Substitutions in a nanobody designed against CutA

The target was the divalent-cation tolerance protein CutA from Motilimonas.

Target sequence: MQQTFIMVLCSVPDNTEADKIATEILNAKLAACVTMQPNVYSMYHWQGEIHQDREVLMMIKTCSTLFEPLAEAIKAIHSYDTPEIIALPISQGEPRYLNWIDQVTQ

Starting nanobody, numbered sequentially along the chain: QVQLQESGGGLVQAGGSLRLSCAASGSIADVTASTWYRQAPGKQREWVATMLRSGRIFYASSVEGRFTLSRDNAKNTVYLQMNSLKPEDTAVYYCNLYLGTDSYWGQGTQVTVSS

Predicted complex (target, then binder):
């Protein structure tokens, strides 16, 4: 009840970096679970042009209160200078699932 | 509605110490997280430290080993003990508390570390 939850989106260049980040943040109890989608096709502005890359999208579920230490842990591993680390609020969830997120990140 | 008042900032020489206080207008027993941020002129806000209700504490790498977060529920106050201060610690320090689904901010307190 007195906890809010987020899904953090983070794009990384490959599976090796994704696995390293996921392992670190799960071991540190900064996240409850990490879902990774490989072979994501990204298009973005960079240096005045539109670039394209294949990346891995990480979807990280955790508590809102952990965003800052989570983001710092990701940045410590992430190869990009300005990594994509953004949070979406989880407005609703099955109550037992949300409670599980809270319990495992304590 | 909770109001926060930071205090304890000031001018200190490098190597010195300060203790910042974040006093809340109501009980902090149910605060889910207490967080400090800082912002130097011309720079983006920087996360400093977070304490969870469970007692777990996280520090930014730039301050770990030098800063200590604590709280006193009886005084409804969160503290940031800052030791071994460096000129790069110069900033306005902000307290943020999560209570329920809301977060509350203080007005900030200036810390200036002279070389």

All structures and binding outcomes described here were predicted by computation, and none was measured.

The first design carried Thr32Ile in CDR1, where the threonine grazed the target's Gln2 and Thr65. The prediction showed a large loss of binding, and the substitution was discarded. No reliable complex emerged. The threonine's faint contacts hardly explained this, although its hydroxyl or smaller size may have mattered to the loop.

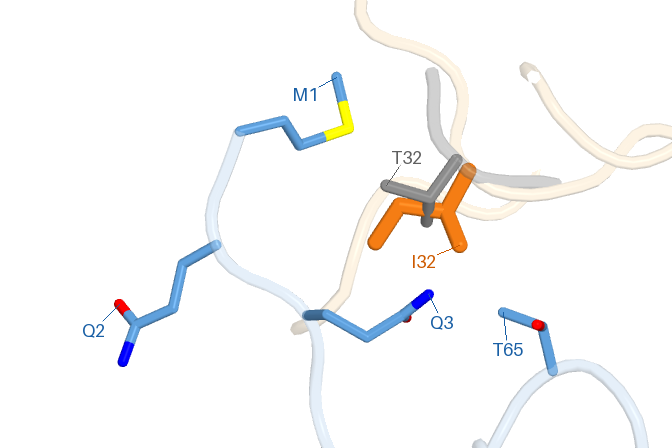
Thr32Ile beside target Met1, Gln2, Gln3 and Thr65, with the old side chain in gray, the new one in orange and target residues in blue. Dashes in these pictures mark polar contacts in a single prediction; some don't hold up in repeat predictions, and the text doesn't count them.

Gly100Pro replaced a CDR3 glycine that lay lightly against target Gln2. In this variant, predicted binding was weaker than with the parent sequence, which was retained. The proline brushed target Met1, Gln2 and Gln3, while the binder's Thr101 lost its packing on target Thr4. Proline restricts the backbone and may have drawn its neighbor out of place.

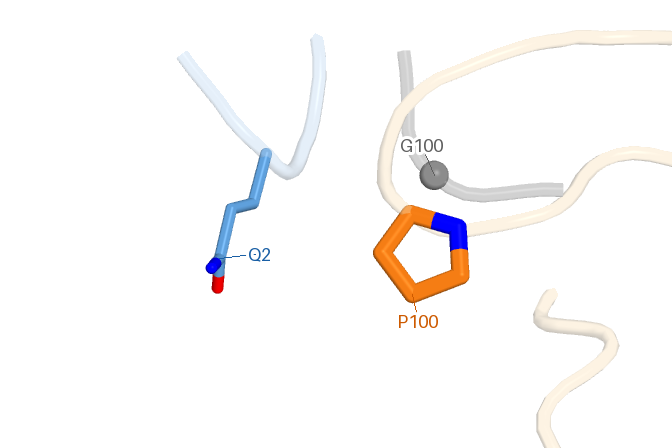
Gly100Pro with target Gln2.

Arg56Ser+Tyr59Lys+Tyr98Lys altered CDR2 and CDR3. Arg56 had hydrogen-bonded to the target backbone at Ala28 and Thr105 and packed on Gln106, Tyr98 had rested on target Thr65, and Tyr59 had no steady contact. The binder was now expected to bind far less readily, and the design was dropped. Its placement was uncertain. Serine is probably too short to replace the arginine's bonds, but the substitutions could not be judged separately.

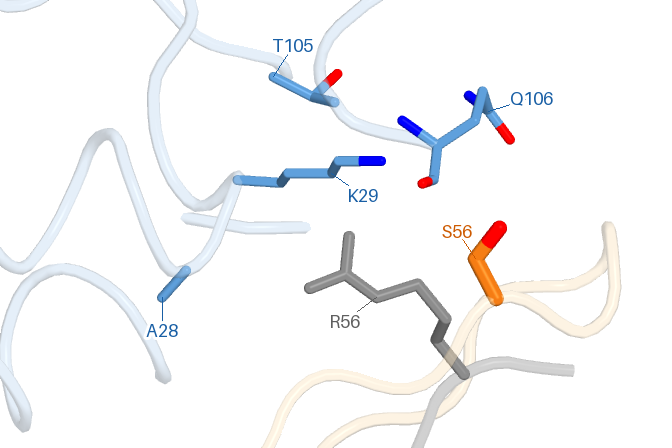
Arg56Ser with target Ala28, Lys29, Thr105 and Gln106.

Arg53Trp+Arg56Tyr+Phe58Tyr lay wholly in CDR2. Arg53 had no lasting contact, Arg56 bonded to the target backbone, and Phe58 packed on target Leu30, Leu66 and Pro69. The combination strongly disfavored modelled binding and was not kept. No credible arrangement was found. Loss of the arginine's hydrogen-bond donors, a hydroxyl on a nonpolar patch or the bulk of tryptophan could each have contributed.

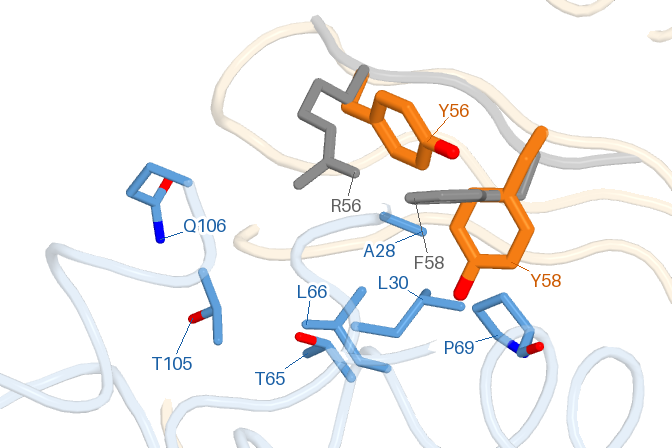
Phe58Tyr and Arg56Tyr, laid onto the earlier design's pose, with target Ala28, Leu30, Leu66, Pro69 and Thr105.

In Ser54Asn+Thr101Glu+Ser103Glu, the original Ser54 in CDR2 skimmed target Gln106, Thr101 in CDR3 packed on target Thr4, and Ser103 had no steady partner. In terms of predicted binding, this design was superior, and it became the parent sequence. Asn54 hydrogen-bonded to Gln106. Glu101 kept the packing on Thr4 and both packed against and hydrogen-bonded to target Gln2, while Glu103 made no steady contact. Longer polar side chains plausibly reached the glutamines near the target's two ends more easily, though no substitution could be credited individually.

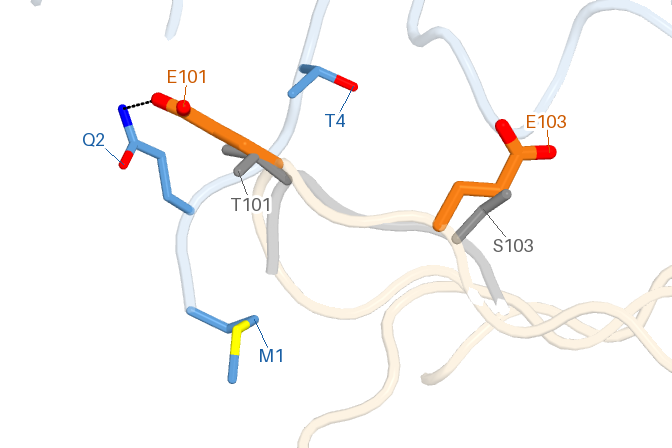
Thr101Glu and Ser103Glu with target Met1, Gln2 and Thr4.

Ala33Gly removed a CDR1 methyl group that packed on target Thr65. The computed result was an improvement, and this design became the parent sequence. The glycine only grazed Thr65, but the binder's Leu52 now packed on that residue as well as on Leu66. Removing the methyl may have let the target helix settle against CDR2, so that giving up one contact allowed a better fit nearby.

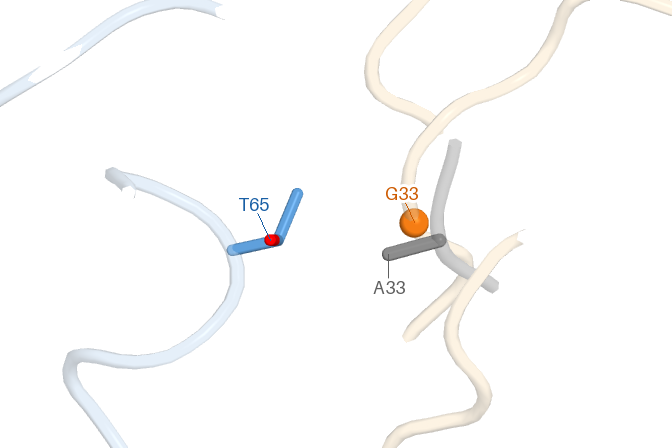
Ala33Gly with target Thr65.

Phe58Ile exchanged the ring lying on target Leu30, Leu66 and Pro69 for a branched aliphatic side chain. By prediction this was a loss for binding, and phenylalanine was retained. Ile58 packed only on Pro69. Elsewhere, the binder's Leu52 left Thr65, Asn54 traded its hydrogen bond to Gln106 for packing, and Arg56 gained packing on target Lys29. Isoleucine appeared too small to span the patch, and the rest of CDR2 seemed to adjust.

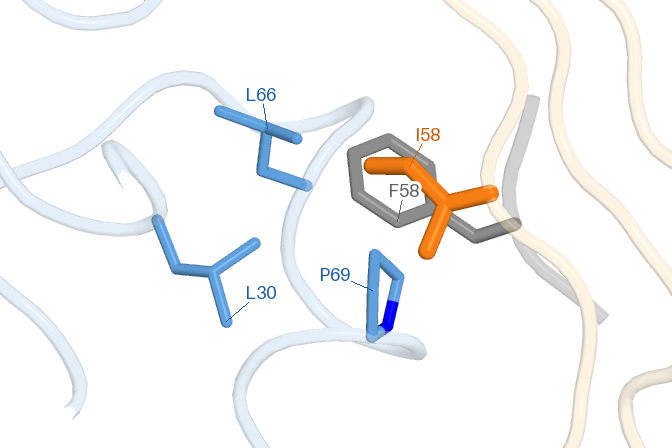
Phe58Ile with target Leu30, Leu66 and Pro69.

Asp30Asn neutralized a CDR1 residue that had no steady contact with the target. In this variant, binding was predicted to be about as strong as in the parent sequence, which stayed in place. Asn30 packed on target Met1, but a contact with a presumably mobile chain end seemed to be worth little.

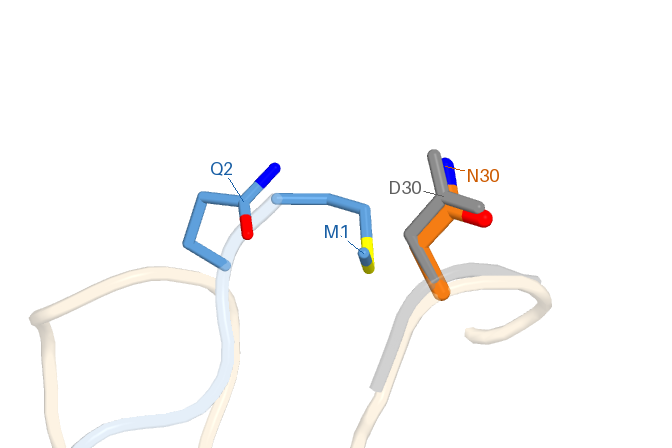
Asp30Asn with target Met1 and Gln2.

Gly33Leu+Phe58Leu+Tyr59Phe replaced the glycine next to target Thr65, the ring on target Leu30, Leu66 and Pro69, and a tyrosine without a regular partner. The resulting binder was predicted to engage the target much less readily and was set aside. It could not be positioned with confidence. Leucine may have crowded Thr65 at position 33 while covering less surface at position 58, although the effects were confounded.

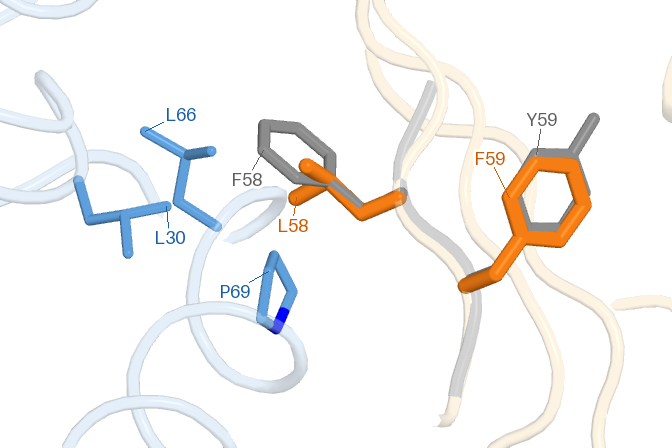
Phe58Leu and Tyr59Phe, laid onto the earlier design's pose, with target Leu30, Leu66 and Pro69.

Gly33Leu+Arg56Ile+Gly100Ala involved every CDR. Gly33 lay lightly on target Thr65, and Gly100 on target Gln2 and Thr4, while Arg56 by now hydrogen-bonded to the target backbone at Ala28, Lys29 and Thr105. These substitutions heavily disfavored computed binding and were not carried forward. No dependable complex was obtained. An isoleucine side chain cannot donate hydrogen bonds, and crowding at position 33 was another possible cause.

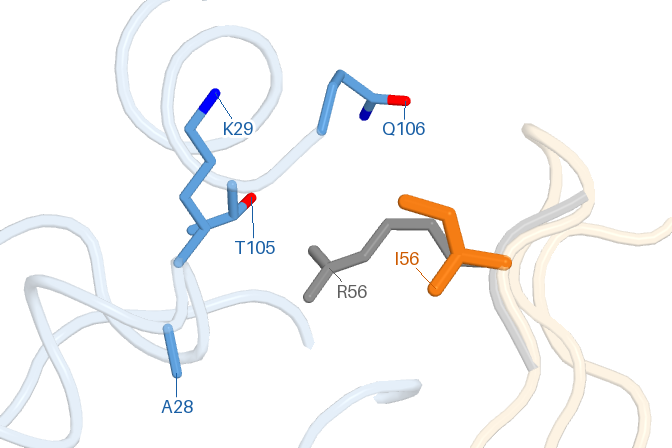
Arg56Ile, laid onto the earlier design's pose, with target Ala28, Lys29, Thr105 and Gln106.

Asp30Glu lengthened the CDR1 aspartate, which had no stable partner on the target, while keeping its charge. For predicted binding, the design was on par with the parent sequence and did not replace it. Glu30 also lacked a steady contact. Together with the asparagine result, this suggested a peripheral position tolerant of modest changes in length or charge.

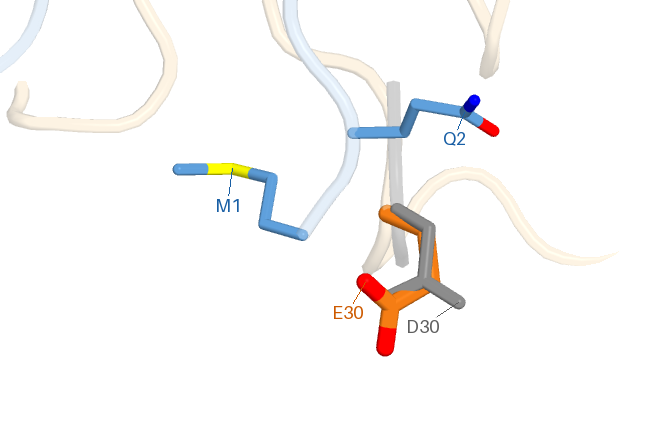
Asp30Glu with target Met1 and Gln2.

Gly100Ser added a small polar side chain where glycine brushed target Gln2 and Thr4. The modelled result was a neutral change, and glycine was kept. Ser100 made only slight contact with Gln2. The position evidently had room for a small side chain, which pointed to proline's ring and rigidity as the earlier difficulty.

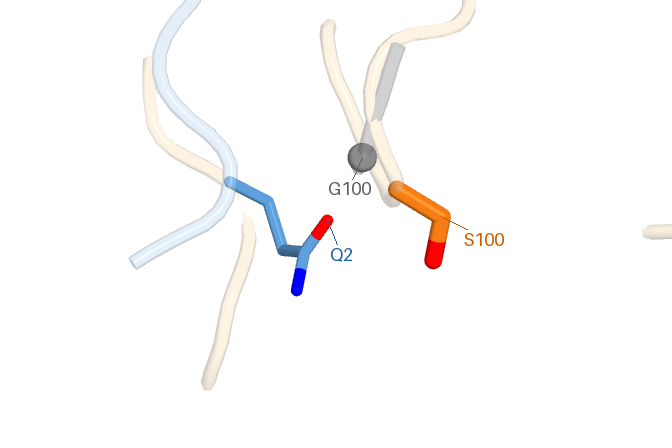
Gly100Ser with target Gln2.

Asp30Ile+Gly33Phe+Tyr59Gly altered two binder residues without steady contacts, Asp30 and Tyr59, along with the glycine bordering target Thr65. The calculations indicated a severe loss for binding, and the design was discarded. No convincing binding mode remained. A phenyl ring seemed unlikely to fit where even alanine was less favorable than glycine, but removing Tyr59 might also have unsettled the nanobody's own structure.

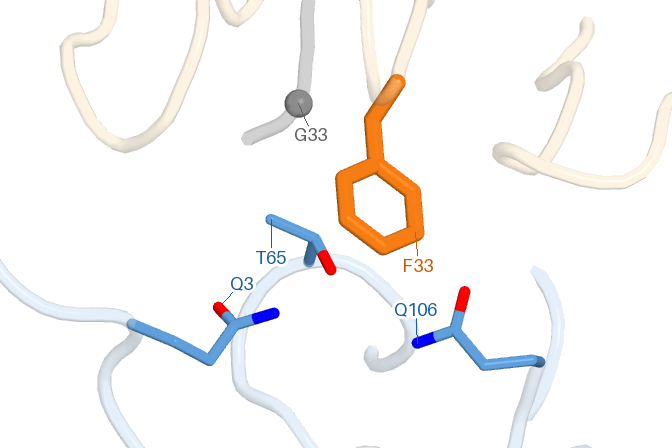
Gly33Phe with target Gln3, Thr65 and Gln106.

Asp30Asn+Thr50Ile+Leu52Arg combined the substitution at peripheral Asp30 with two in CDR2. Thr50 had grazed target Thr65, Glu68 and Pro69, and Leu52 had packed on Thr65 and Leu66. In this variant, predicted binding was far weaker than in the parent sequence, which was retained. The complex was poorly defined. Since Asp30Asn alone had been neutral, the CDR2 pair was the likelier cause, through a charge placed against Leu66, extra bulk against the helix, or both.

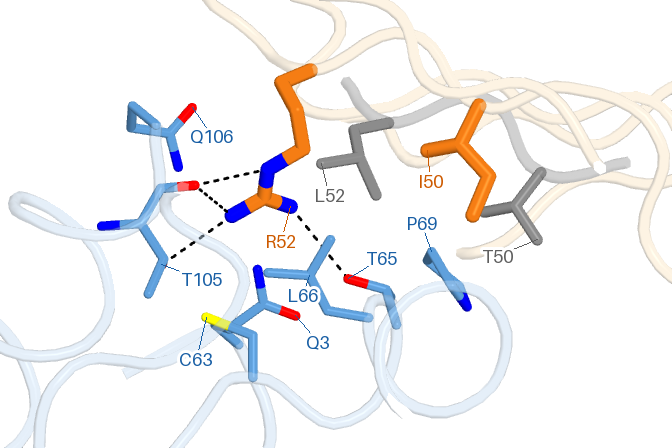
Leu52Arg and Thr50Ile with nearby target residues, including Thr65, Leu66 and Pro69.

Thr32Val+Arg56Asn+Tyr98Ile replaced a threonine that now packed on target Gln3, the arginine bonded to the target backbone, and a tyrosine lying on target Ser64 and Thr65. The binder was then expected to bind much less readily, and the design was abandoned. Its position on the target was unresolved. Asparagine lacks arginine's reach, isoleucine lacks tyrosine's flat face, and valine, like the earlier isoleucine at position 32, lacks a hydroxyl. Any of these could have mattered.

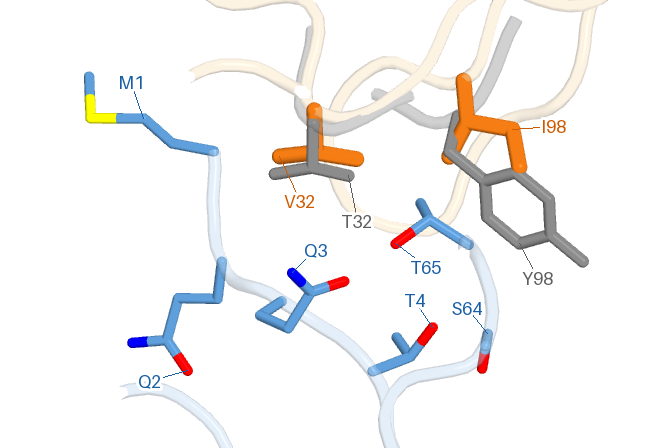
Thr32Val and Tyr98Ile with nearby target residues, including Gln3, Ser64 and Thr65.

Phe58Leu, made alone, replaced the ring covering target Leu30, Leu66 and Pro69. It disfavored predicted binding and was not adopted. Leu58 reached Leu30 and Pro69 but missed Leu66. As with isoleucine, the binder's Leu52 left Thr65, Asn54 packed on Gln106 instead of hydrogen-bonding, and Arg56 packed on Lys29. Arg53 gained a salt bridge to target Asp102, which did not compensate. Hydrophobicity without the ring's breadth thus seemed insufficient. The loss was smaller than for Gly33Leu+Phe58Leu+Tyr59Phe, implying that the other substitutions had contributed there.

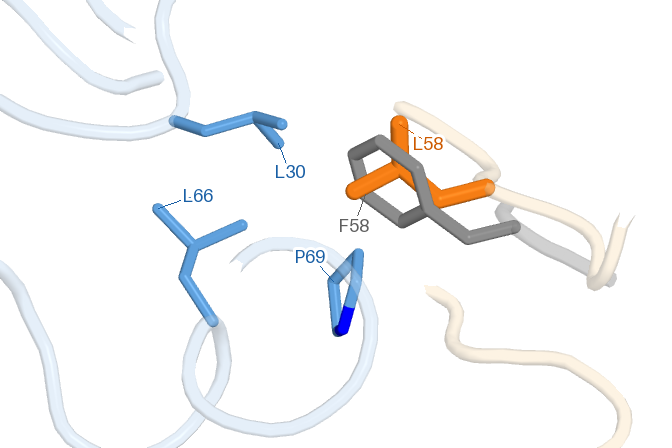
Phe58Leu with target Leu30, Leu66 and Pro69.

The best design overall was Ala33Gly+Ser54Asn+Thr101Glu+Ser103Glu. It was predicted to bind far better than the starting nanobody, although its modelled interface was only moderately certain.

Final sequence: QVQLQESGGGLVQAGGSLRLSCAASGSIADVTGSTWYRQAPGKQREWVATMLRNGRIFYASSVEGRFTLSRDNAKNTVYLQMNSLKPEDTAVYYCNLYLGEDEYWGQGTQVTVSS

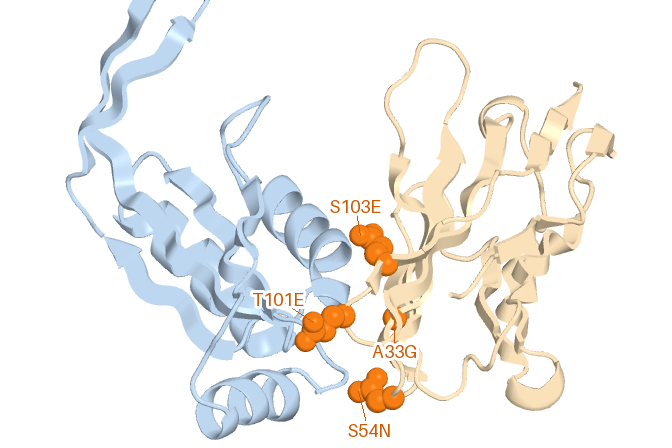
The whole final complex, with the target in pale blue, the binder in pale orange and the side chains that differ from the start as orange spheres.

The predictions favored a binder fitted closely to the target's helical surface from Ser64 to Glu72. The binder's Phe58 spanned Leu30, Leu66 and Pro69, where a broad aromatic ring was preferred. Leu52 supplied nonpolar packing on Thr65 and Leu66, with glycine at position 33 apparently leaving room for it, and Tyr98 covered Ser64 and Thr65. In the framework, Tyr37 hydrogen-bonded to Glu68, Trp47 lay across Glu68, Pro69 and Glu72, and the Ser61 backbone bonded to Glu72, though none of these three was varied.

Around this core, the predictions favored polar side chains with enough reach. Arg56 bonded to the target backbone at Ala28, Lys29 and Thr105, and Asn54 to Gln106. Thr32 and Glu101 packed on target Gln3 and Thr4, respectively, although the Glu101 hydrogen bond to Gln2 did not persist in the final model. Binder position 30 tolerated asparagine or glutamate, and position 100 tolerated serine.

Single substitutions argued against isoleucine at binder position 32, isoleucine or leucine at 58, and proline at 100. Bulk at 33, arginine at 52, and replacement of Arg56 or Tyr98 also appeared best avoided, but those predictions came only from combined substitutions and were less certain.